Designing a Nanobody Against an HTH rpiR-Type Domain: Worked Problems

Target sequence: MSICESIKKRFIRLSKGQRRVAQFVLNDPSIVTTKIAAEVGKIAGVSESTVIRFCYAMDFAGYSELQRRMKEDLAYQK
Starting nanobody sequence: QVQLVESGGGLVQPGRSLRLSCAASGYTFSIDLAAWYRQAPGKQRELVASIFGSDYTIYADSVKGRFTISRDNGKNTVYLQMNSLKPEDTAVYYCNVGSGKYWGQGTQVTVSS

A model of the two together, with the target as the first chain:
């Protein structure tokens, strides 16, 4: 299951701020692979802490794990 | 096999409204994410609106309160209602599904007095 599919599956259970992060990531997954958590927060209009909590809600240890997994997913889609 | 067809663009005066449509074939919109982007000459393409499910929407600050994204899953179609149009809304509008994977060819919106 790709990261984007997992995000869609869990979407309704996320907090309001986490849903904003999720939706921006679903629109353009490359924001995760090319930007730091603080920049993703600015794009989504939420705090960096909200981005980190989104990662925890997705059962990742943090943003770096989300980045690594997303890079793997996007490379596999080639 | 996925095809997205945008329609509803045109030339209109400032303050008027347009409704864009994006009909899909080979792709089922069910509860997936859909988005509208736009690109003006010499500018980067920017997100205008995104919808996930029936209720989860995001809008660019420049269009908030004027544009409304919606979806009709029975018609496999996504809409963008554009009210109070301004010259700076002039652009080619694209619909997108599949997280950037599938794009339509675009529909031109020109707002000029």
């Amino acid at each position: 299951m790709s990261i984007c599919e997992s995000i869609k599956k869990r979407f309704i259970r996320l907090s309001k701020g986490q849903r904003r992060v999720a939706q921006f990531v679903l629109n353009d997954p490359s924001i995760v692979t090319t930007k730091i958590a603080a920049e993703v927060g600015k794009i989504a209009g939420v705090s960096e802490s909200t981005v980190i909590r989104f990662c925890y809600a997705m059962d990742f240890a943090g943003y770096s794990e989300l980045q690594r997994r997303m890079k793997e997913d996007l490379a596999y889609q080639k | 096999q996925v095809q997205l067809v945008e329609s509803g663009g045109g030339l209109v005066q400032p303050g008027r409204s347009l409704r864009l449509s994006c009909a899909a074939s080979g792709y089922t919109f069910s509860i997936d994410l859909a988005a509208w982007y736009r690109q003006a000459p010499g500018k980067q393409r920017e997100l205008v609106a995104s919808i996930f499910g029936s209720d989860y929407t995001i809008y660019a600050d420049s269009v908030k309160g004027r544009f409304t994204i919606s979806r009709d899953n029975g018609k496999n179609t996504v809409y963008l209602q554009m009210n109070s149009l301004k010259p700076e809304d002039t652009a080619v509008y694209y619909c997108n599904v599949g997280s950037g994977k599938y794009w339509g060819q675009g529909t031109q919106v020109t707002v000029s007095s």

The target is an HTH rpiR-type domain-containing protein from Bacillales, and the sequence may be one domain of it. The binder is a nanobody, a single antibody domain that makes most of its contacts through three loops, CDR1 to CDR3. Its residues are numbered sequentially along the chain shown. Structures and outcomes alike are computed here; nothing has been measured.

In the starting model, the nanobody lies against target helices that offer greasy side chains (F11, I12, F24, L26), polar ones (Q23, N27) and positive charge (K8, R19). From CDR1, binder D32 forms a salt bridge with target K8, and L33 sits against L26 and N27. Framework residue L47 covers F24. In CDR2, S50 hydrogen-bonds to Q23 and N27, F52 covers K8 and F11, Y56 lies on F11, I12 and R19, and I58 meets Q23 and F24. In CDR3, S99 reaches L26 and P29. Below, "the parent" is always the best design so far.

1. Problem: The mutant Y56M/I58Q changes two CDR2 residues, an aromatic to a flexible thioether and a greasy side chain to a polar amide. How does it compare with the parent?
Solution: It is expected to reduce affinity greatly, so the parent stays. Y56 covers F11, I12 and R19, and its backbone hydrogen-bonds to Q23; I58 touches Q23 and F24. The model finds no dependable placement for either replacement. A polar Q58 probably suits greasy F24 poorly, but the two mutations cannot be separated.

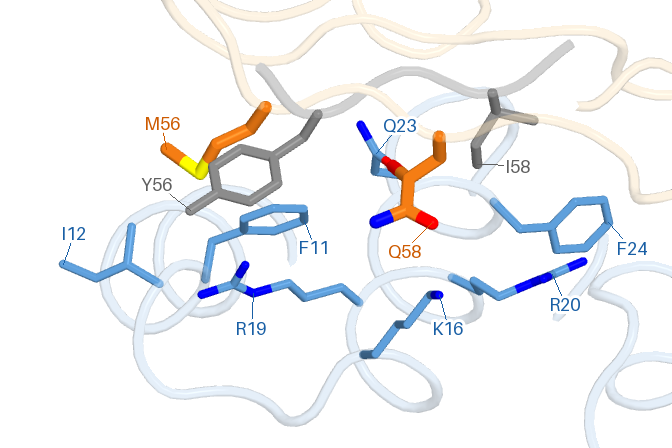
Y56M and I58Q near target residues F11, R19, Q23 and F24, with the old side chains gray, the new ones orange and the target's blue. Dashes in these pictures mark polar contacts in a single prediction; the text counts only contacts that most of the models share.

2. Problem: F52G/S99A trims one side chain in CDR2 and one in CDR3. What follows?
Solution: A large predicted loss; the parent is retained. F52 rests on K8 and F11, while the S99 side chain hydrogen-bonds to the backbone of L26 and touches P29. Glycine has no side chain to cover F11 and alanine cannot hydrogen-bond through its side chain, which plausibly explains the loss jointly. The mutant's own contacts are too uncertain to read.

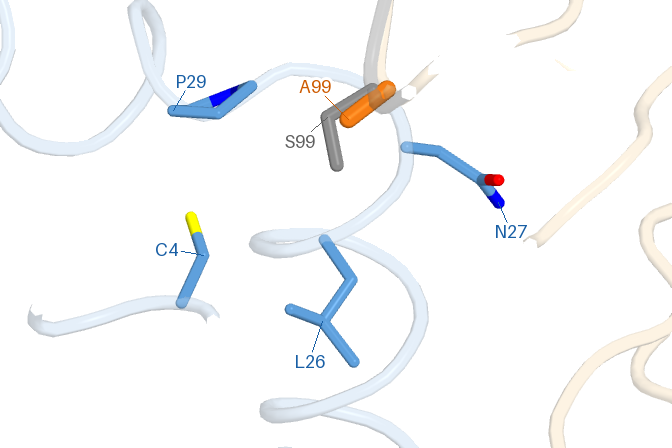
S99A near target residues C4, L26, N27 and P29.

3. Problem: S50A/Y56I/S99I replaces two CDR2 residues and one in CDR3, all with greasy side chains. Does the interface gain from this?
Solution: No, the mutant is expected to reduce affinity, and the parent carries on. S50 hydrogen-bonds to Q23 and N27, Y56 covers F11, I12 and R19, and S99 bonds to the L26 backbone. The new residues have no reliable pose. Losing polar side chains beside Q23 and N27 may matter, though no single mutation can be blamed.

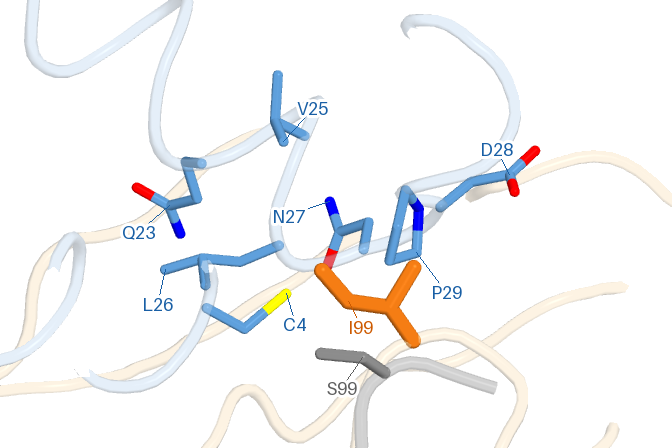
S99I laid onto the earlier design's pose, near target residues C4, L26, N27 and P29.

4. Problem: A35G/F52R removes a methyl group in CDR1 and puts a positive charge in CDR2. How does the mutant fare?
Solution: A large loss is predicted, and the parent is unchanged. A35 only grazes N27, whereas F52 covers K8 and F11. Arginine at 52 would bring positive charge toward positive K8, a likely problem, but A35G came with it and the mutant's pose is unclear.

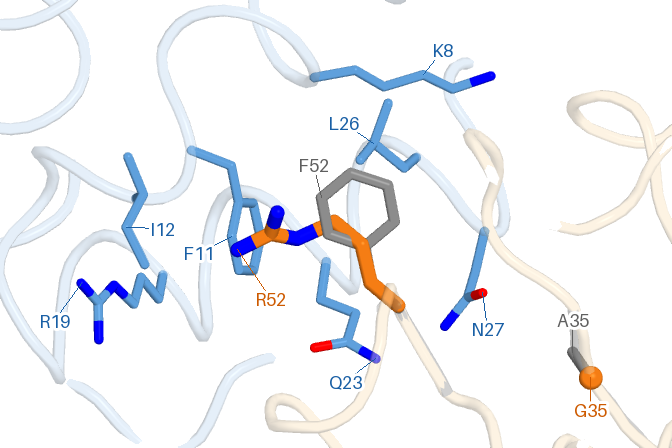
F52R and A35G laid onto the earlier design's pose, near target residues K8, F11, Q23 and N27.

5. Problem: I58Y, alone, swaps a compact greasy residue in CDR2 for a large aromatic one. Better or worse?
Solution: Worse: this mutation is expected to reduce affinity, so I58 stays. Isoleucine touches Q23 and F24; tyrosine keeps F24 but exchanges Q23 for R20. The backbone hydrogen bond from binder S50 to Q23 also disappears. The larger ring probably disturbs the fit around Q23.

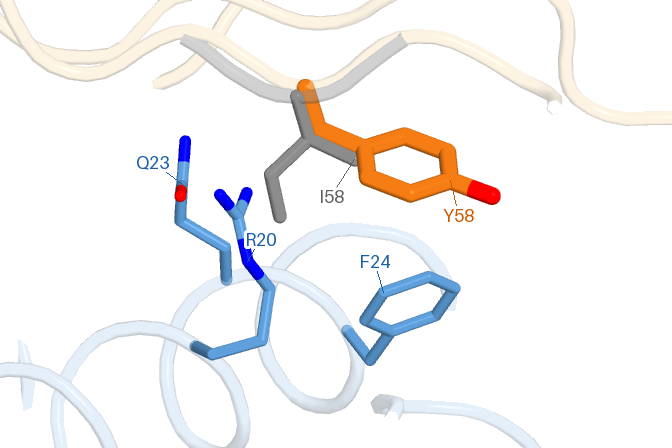
I58Y near target residues R20, Q23 and F24.

6. Problem: D32N/F52W/I58T removes a negative charge from CDR1, enlarges an aromatic in CDR2 and makes another CDR2 residue smaller and more polar. What is the result?
Solution: A predicted loss, and a large one; the parent holds. D32 makes the salt bridge with K8, F52 lies on K8 and F11, and I58 meets Q23 and F24. Neutral asparagine cannot form that salt bridge, which likely contributes. The rest is unresolved, as the model places none of the new residues confidently.

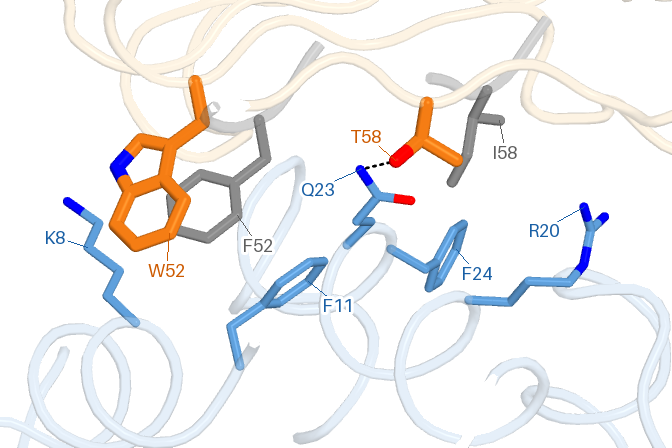
F52W and I58T near target residues K8, F11, Q23 and F24.

7. Problem: S50R/F52M/Y56M puts a long positive residue and two methionines into CDR2. Can they replace a serine and two aromatics?
Solution: The prediction says not: affinity is expected to fall greatly, and the parent is kept. S50 bonds to Q23 and N27, F52 covers K8 and F11, and Y56 covers F11, I12 and R19. Both aromatic rings vanish together, a plausible cost, but S50R is mixed in and no trustworthy new contacts emerge.

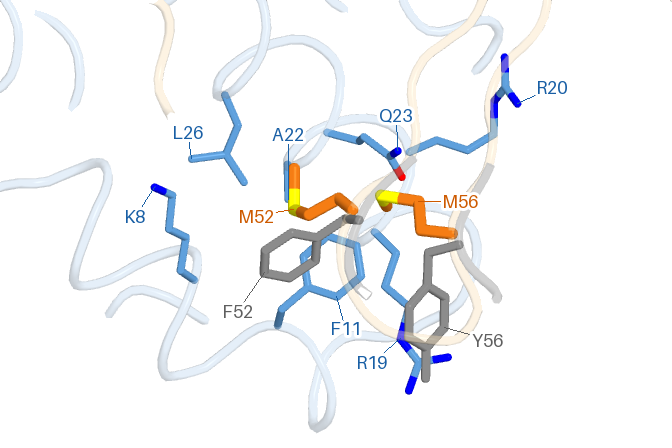
F52M and Y56M laid onto the earlier design's pose, near target residues K8, F11, R19 and Q23.

8. Problem: S50D/S99G adds a negative charge in CDR2 and strips a side chain from CDR3. Where does this lead?
Solution: To a large predicted loss, with the parent still in place. S50 hydrogen-bonds to Q23 and N27, and the S99 side chain bonds to the L26 backbone while touching P29. Glycine cannot supply that side-chain bond, a likely part of the cost. What D50 contributes is hidden, because the mutant's pose is not dependable.

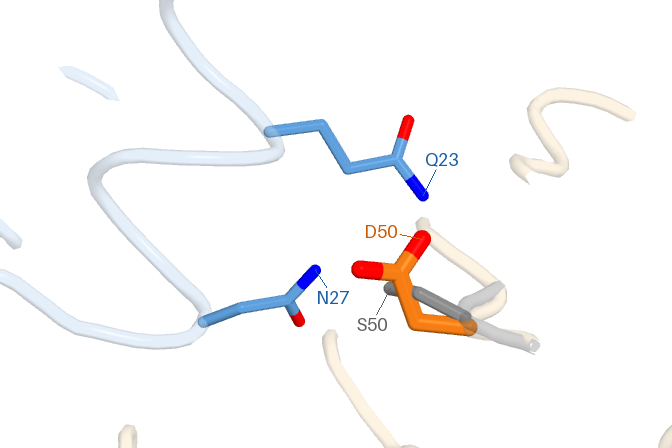
S50D laid onto the earlier design's pose, near target residues Q23 and N27.

9. Problem: D32N/L33Y/Y56V alters two neighbours in CDR1 and one residue in CDR2. Is the combination tolerated?
Solution: Apparently not; it is expected to reduce affinity by a wide margin, and the parent remains. D32 pairs with K8, L33 sits on L26 and N27, and Y56 covers F11, I12 and R19. Loss of the charge at 32 is again a reasonable suspect, but three mutations share the result and none has a clear new pose.

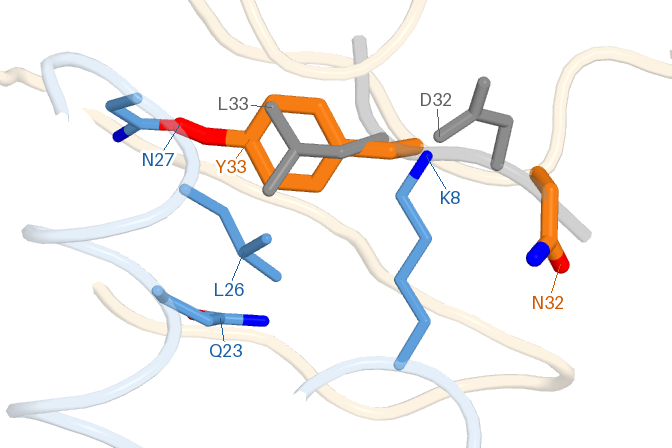
L33Y and D32N near target residues K8, Q23, L26 and N27.

10. Problem: T57Q/I58R/G100N enlarges two CDR2 residues and one in CDR3, adding a positive charge at 58. What does the model make of it?
Solution: A large predicted loss, leaving the parent as it was. T57 and G100 make only slight contact, with Q23 and N27 respectively, while I58 meets Q23 and F24. Arginine at 58 would place charge near greasy F24 and positive R20, probably unfavourably. The three effects cannot be told apart, and the new contacts are uncertain.

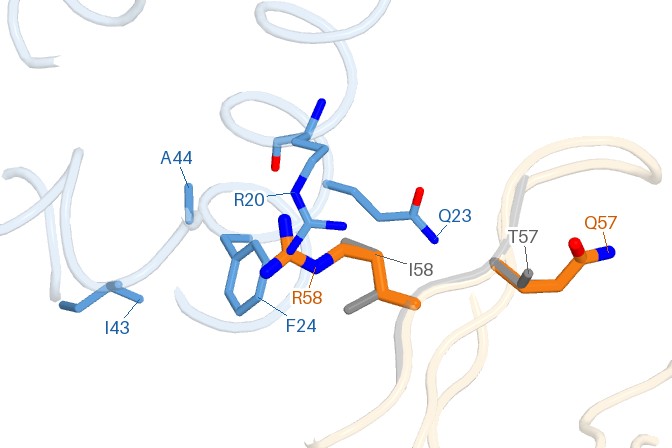
I58R and T57Q laid onto the earlier design's pose, near target residues R20, Q23 and F24.

11. Problem: F52I, alone, replaces a CDR2 aromatic with a smaller greasy residue. Is greasiness enough?
Solution: Not here: the mutation is expected to reduce affinity, and F52 stays. Phenylalanine covers K8 and F11. Isoleucine keeps F11 and picks up Q23 but gives up K8. The smaller side chain probably covers less of the site.

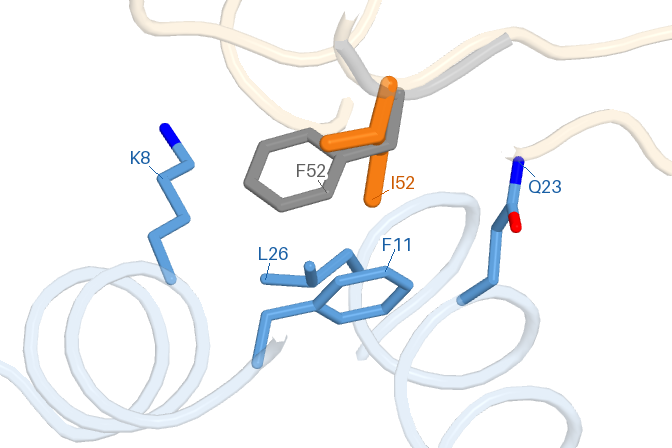
F52I near target residues K8, F11, Q23 and L26.

12. Problem: D32I/N96Y swaps a charge for a greasy side chain in CDR1 and adds an aromatic in CDR3. What happens?
Solution: Affinity is predicted to drop greatly; the parent survives. D32 holds the salt bridge with K8, while N96 merely brushes N27. Isoleucine cannot pair with a lysine's charge, a likely contributor, but N96Y is not tested separately and neither new residue is placed reliably.

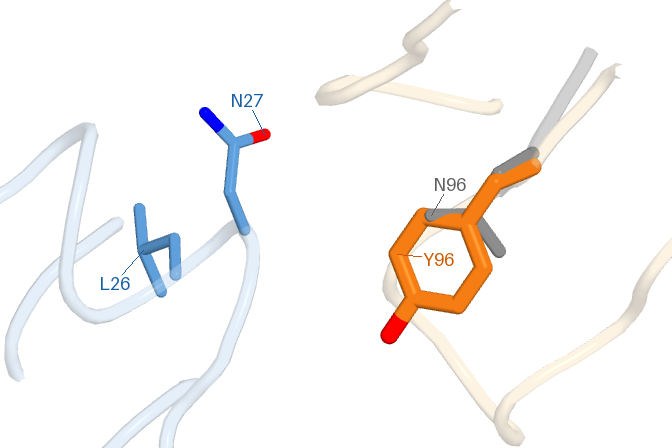
N96Y near target residues L26 and N27.

13. Problem: S50Y/F52I revisits the isoleucine at 52, now with a bulky aromatic at 50. Does the partner help?
Solution: It does not appear to, since the mutant shows a large predicted loss and the parent is retained. S50 bonds to Q23 and N27; F52 covers K8 and F11. F52I alone brought a smaller loss from this same parent, so S50Y probably adds to the harm, perhaps through its size. No confident contacts are available to confirm this.

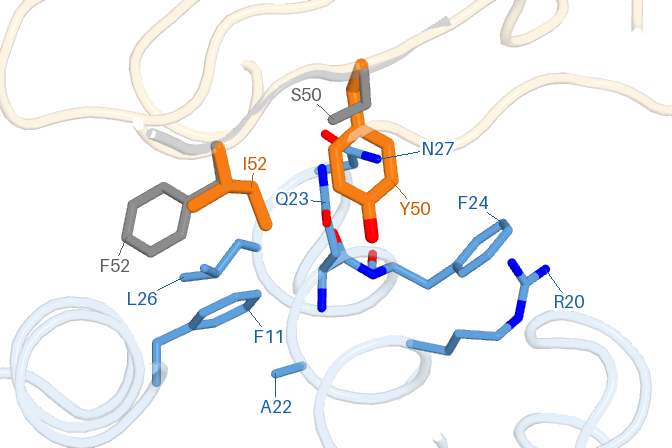
F52I and S50Y laid onto the earlier design's pose, near target residues F11, Q23, F24 and N27.

14. Problem: S99E, alone, places a longer, negatively charged side chain in CDR3. What does it do?
Solution: It is expected to enhance affinity, and the mutant becomes the new parent. Serine's hydrogen bond to the L26 backbone goes, but E99 forms a salt bridge with K8 and touches C4, L26 and P29. It also lies near the like charge of E5, a probable drawback. The opposite charge of K8 is the likely source of the gain.

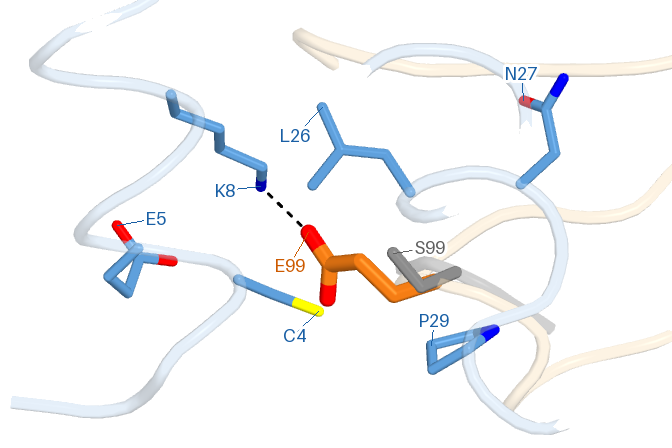
S99E near target residues C4, E5, K8, L26 and P29.

15. Problem: L33Y/S50R, on the parent with E99, enlarges one residue in CDR1 and one in CDR2. Does the new parent tolerate it?
Solution: A large loss is predicted, so the parent is not replaced. L33 sits on L26 and N27, and S50 hydrogen-bonds to Q23 and N27. Two much bulkier side chains side by side with N27 probably crowd the site, but their shares are unknown and the modelled pose is unconvincing.

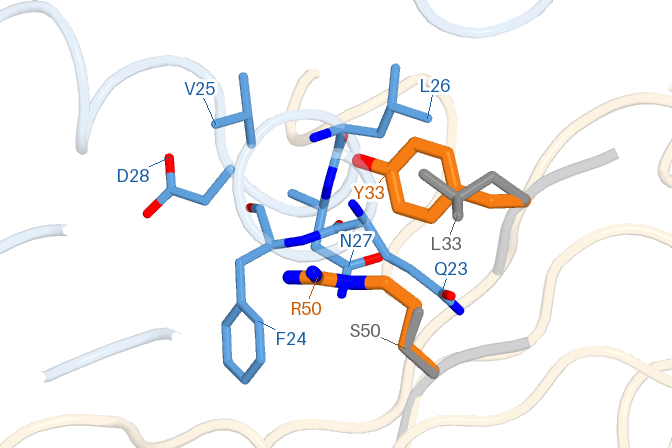
L33Y and S50R laid onto the earlier design's pose, near target residues Q23, L26 and N27.

16. Problem: A35L/I58M keeps both positions greasy, with a larger residue in CDR1 and a more flexible one in CDR2. Is that conservative enough?
Solution: The model suggests otherwise: affinity is expected to fall greatly, and the parent continues. A35 just touches N27; I58 contacts Q23 and F24. Added bulk at 35 may be poorly accommodated, but I58M is inseparable from it and no clear new contacts can be read.

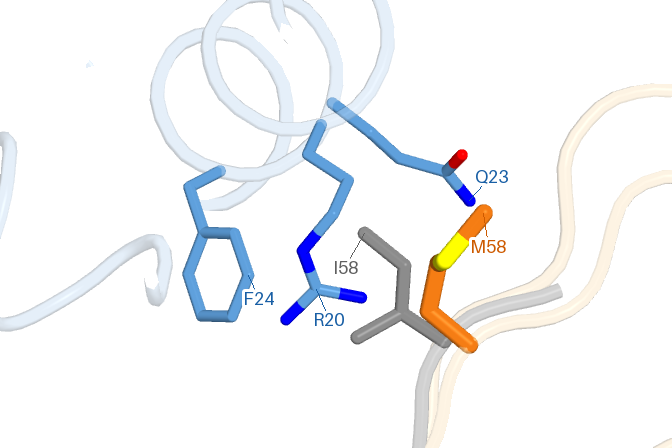
I58M laid onto the earlier design's pose, near target residues R20, Q23 and F24.

17. Problem: L33V/S54K slightly shortens a greasy CDR1 residue and adds a positive charge in CDR2. What is the outcome?
Solution: A predicted gain, making this mutant the new parent. V33 keeps the contacts of L33 with L26 and N27, and residue 54 has no steady contact before or after. Elsewhere, F52 gains L26 while E99 loses it. These modest shifts do not clearly explain the gain, nor show which mutation matters.

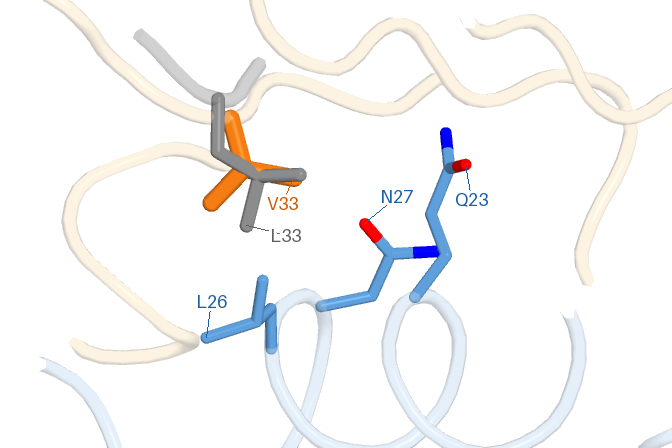
L33V near target residues Q23, L26 and N27.

18. Problem: F52I is tried alone again, now on the parent carrying V33, K54 and E99. Does the changed background alter the answer?
Solution: The direction is the same, but the predicted loss is now large, and F52 is kept. In this parent, F52 covers K8, F11, Q23 and L26, more than at the start. A smaller side chain therefore probably has more to lose, although isoleucine's own pose is not dependable here.

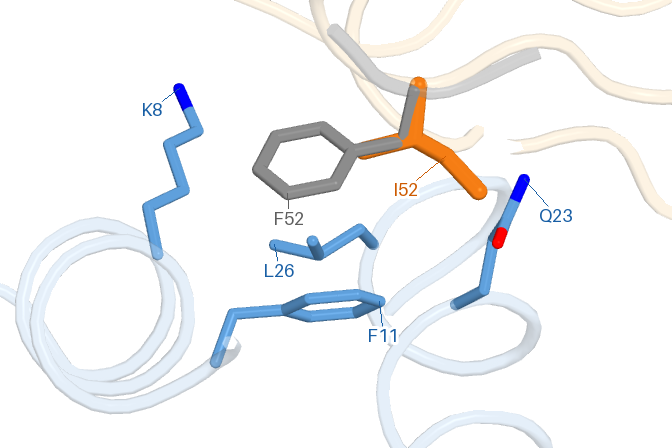
F52I laid onto the earlier design's pose, near target residues K8, F11, Q23 and L26.

19. Problem: F29G/F52I/G53L combines the isoleucine at 52 with a new leucine beside it in CDR2, and removes an aromatic from CDR1. What now?
Solution: The mutant is expected to enhance affinity and replaces the parent. I52 keeps F11 and Q23 but drops K8 and L26; L53, where glycine touched nothing, covers K8 and F11. Residue 29 has no steady contact either way. The A34 backbone now hydrogen-bonds to N27 and R45 forms a salt bridge with D28, while D32 no longer lies against K8 and E99 leaves P29. L53 probably makes up for lost greasy cover, though F29G's share is unknown.

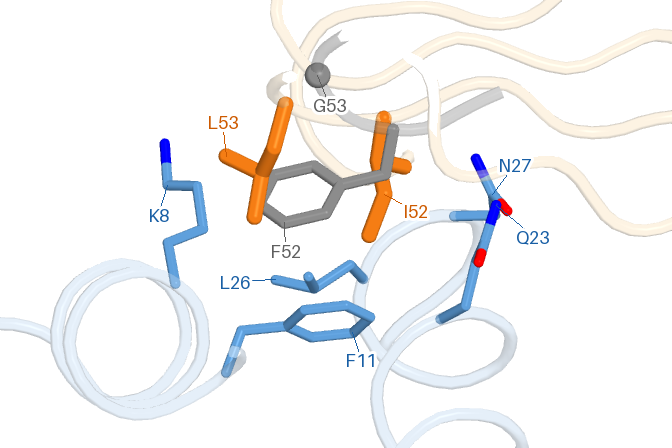
F52I and G53L near target residues K8, F11, Q23, L26 and N27.

The last mutant is the overall best, with a large predicted gain over the start. It carries F29G, L33V, F52I, G53L, S54K and S99E, and its modelled interface is confident.

Final nanobody sequence: QVQLVESGGGLVQPGRSLRLSCAASGYTGSIDVAAWYRQAPGKQRELVASIILKDYTIYADSVKGRFTISRDNGKNTVYLQMNSLKPEDTAVYYCNVGEGKYWGQGTQVTVSS

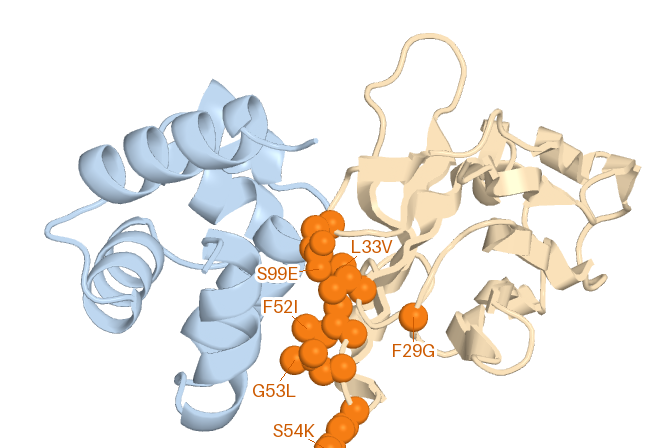
The whole final complex, target pale blue and binder pale orange, with side chains that differ from the start as orange spheres.

What does this target want from a binder? The predictions favor negative charge facing K8. D32 and E99 both form salt bridges with it in the final model. S99E gained on its own, whereas every mutant lacking D32 lost, always alongside other mutations. E99's closeness to E5 remains a possible weakness.

They also favor greasy cover over F11 and F24. Positions 52 and 53 are best considered together: F52I lost twice alone, yet belongs to a winning mutant with G53L. Arginine, glycine, methionine and tryptophan at 52 appeared only in losing combinations. At 58, isoleucine touches R20, Q23 and F24; tyrosine lost alone, and the other replacements lost in company. L47 covers F24 throughout, and Y56 is worth keeping for F11, since each mutant without it lost, though never as a single change.

Beside Q23 and N27, a small polar S50 looks preferable: alanine, aspartate, arginine and tyrosine all sat in losing mutants. Position 33 suits a modest greasy residue, leucine or valine, while tyrosine lost in both combinations that included it. Keeping A35 and G100 small is a more tentative suggestion. Backbone hydrogen bonds from A34 and G100 to N27, and the salt bridge from R45 to D28, complete the final interface.

The main things to avoid, then, are losing the acids near K8, uncovering F11, and crowding Q23 and N27 with bulk.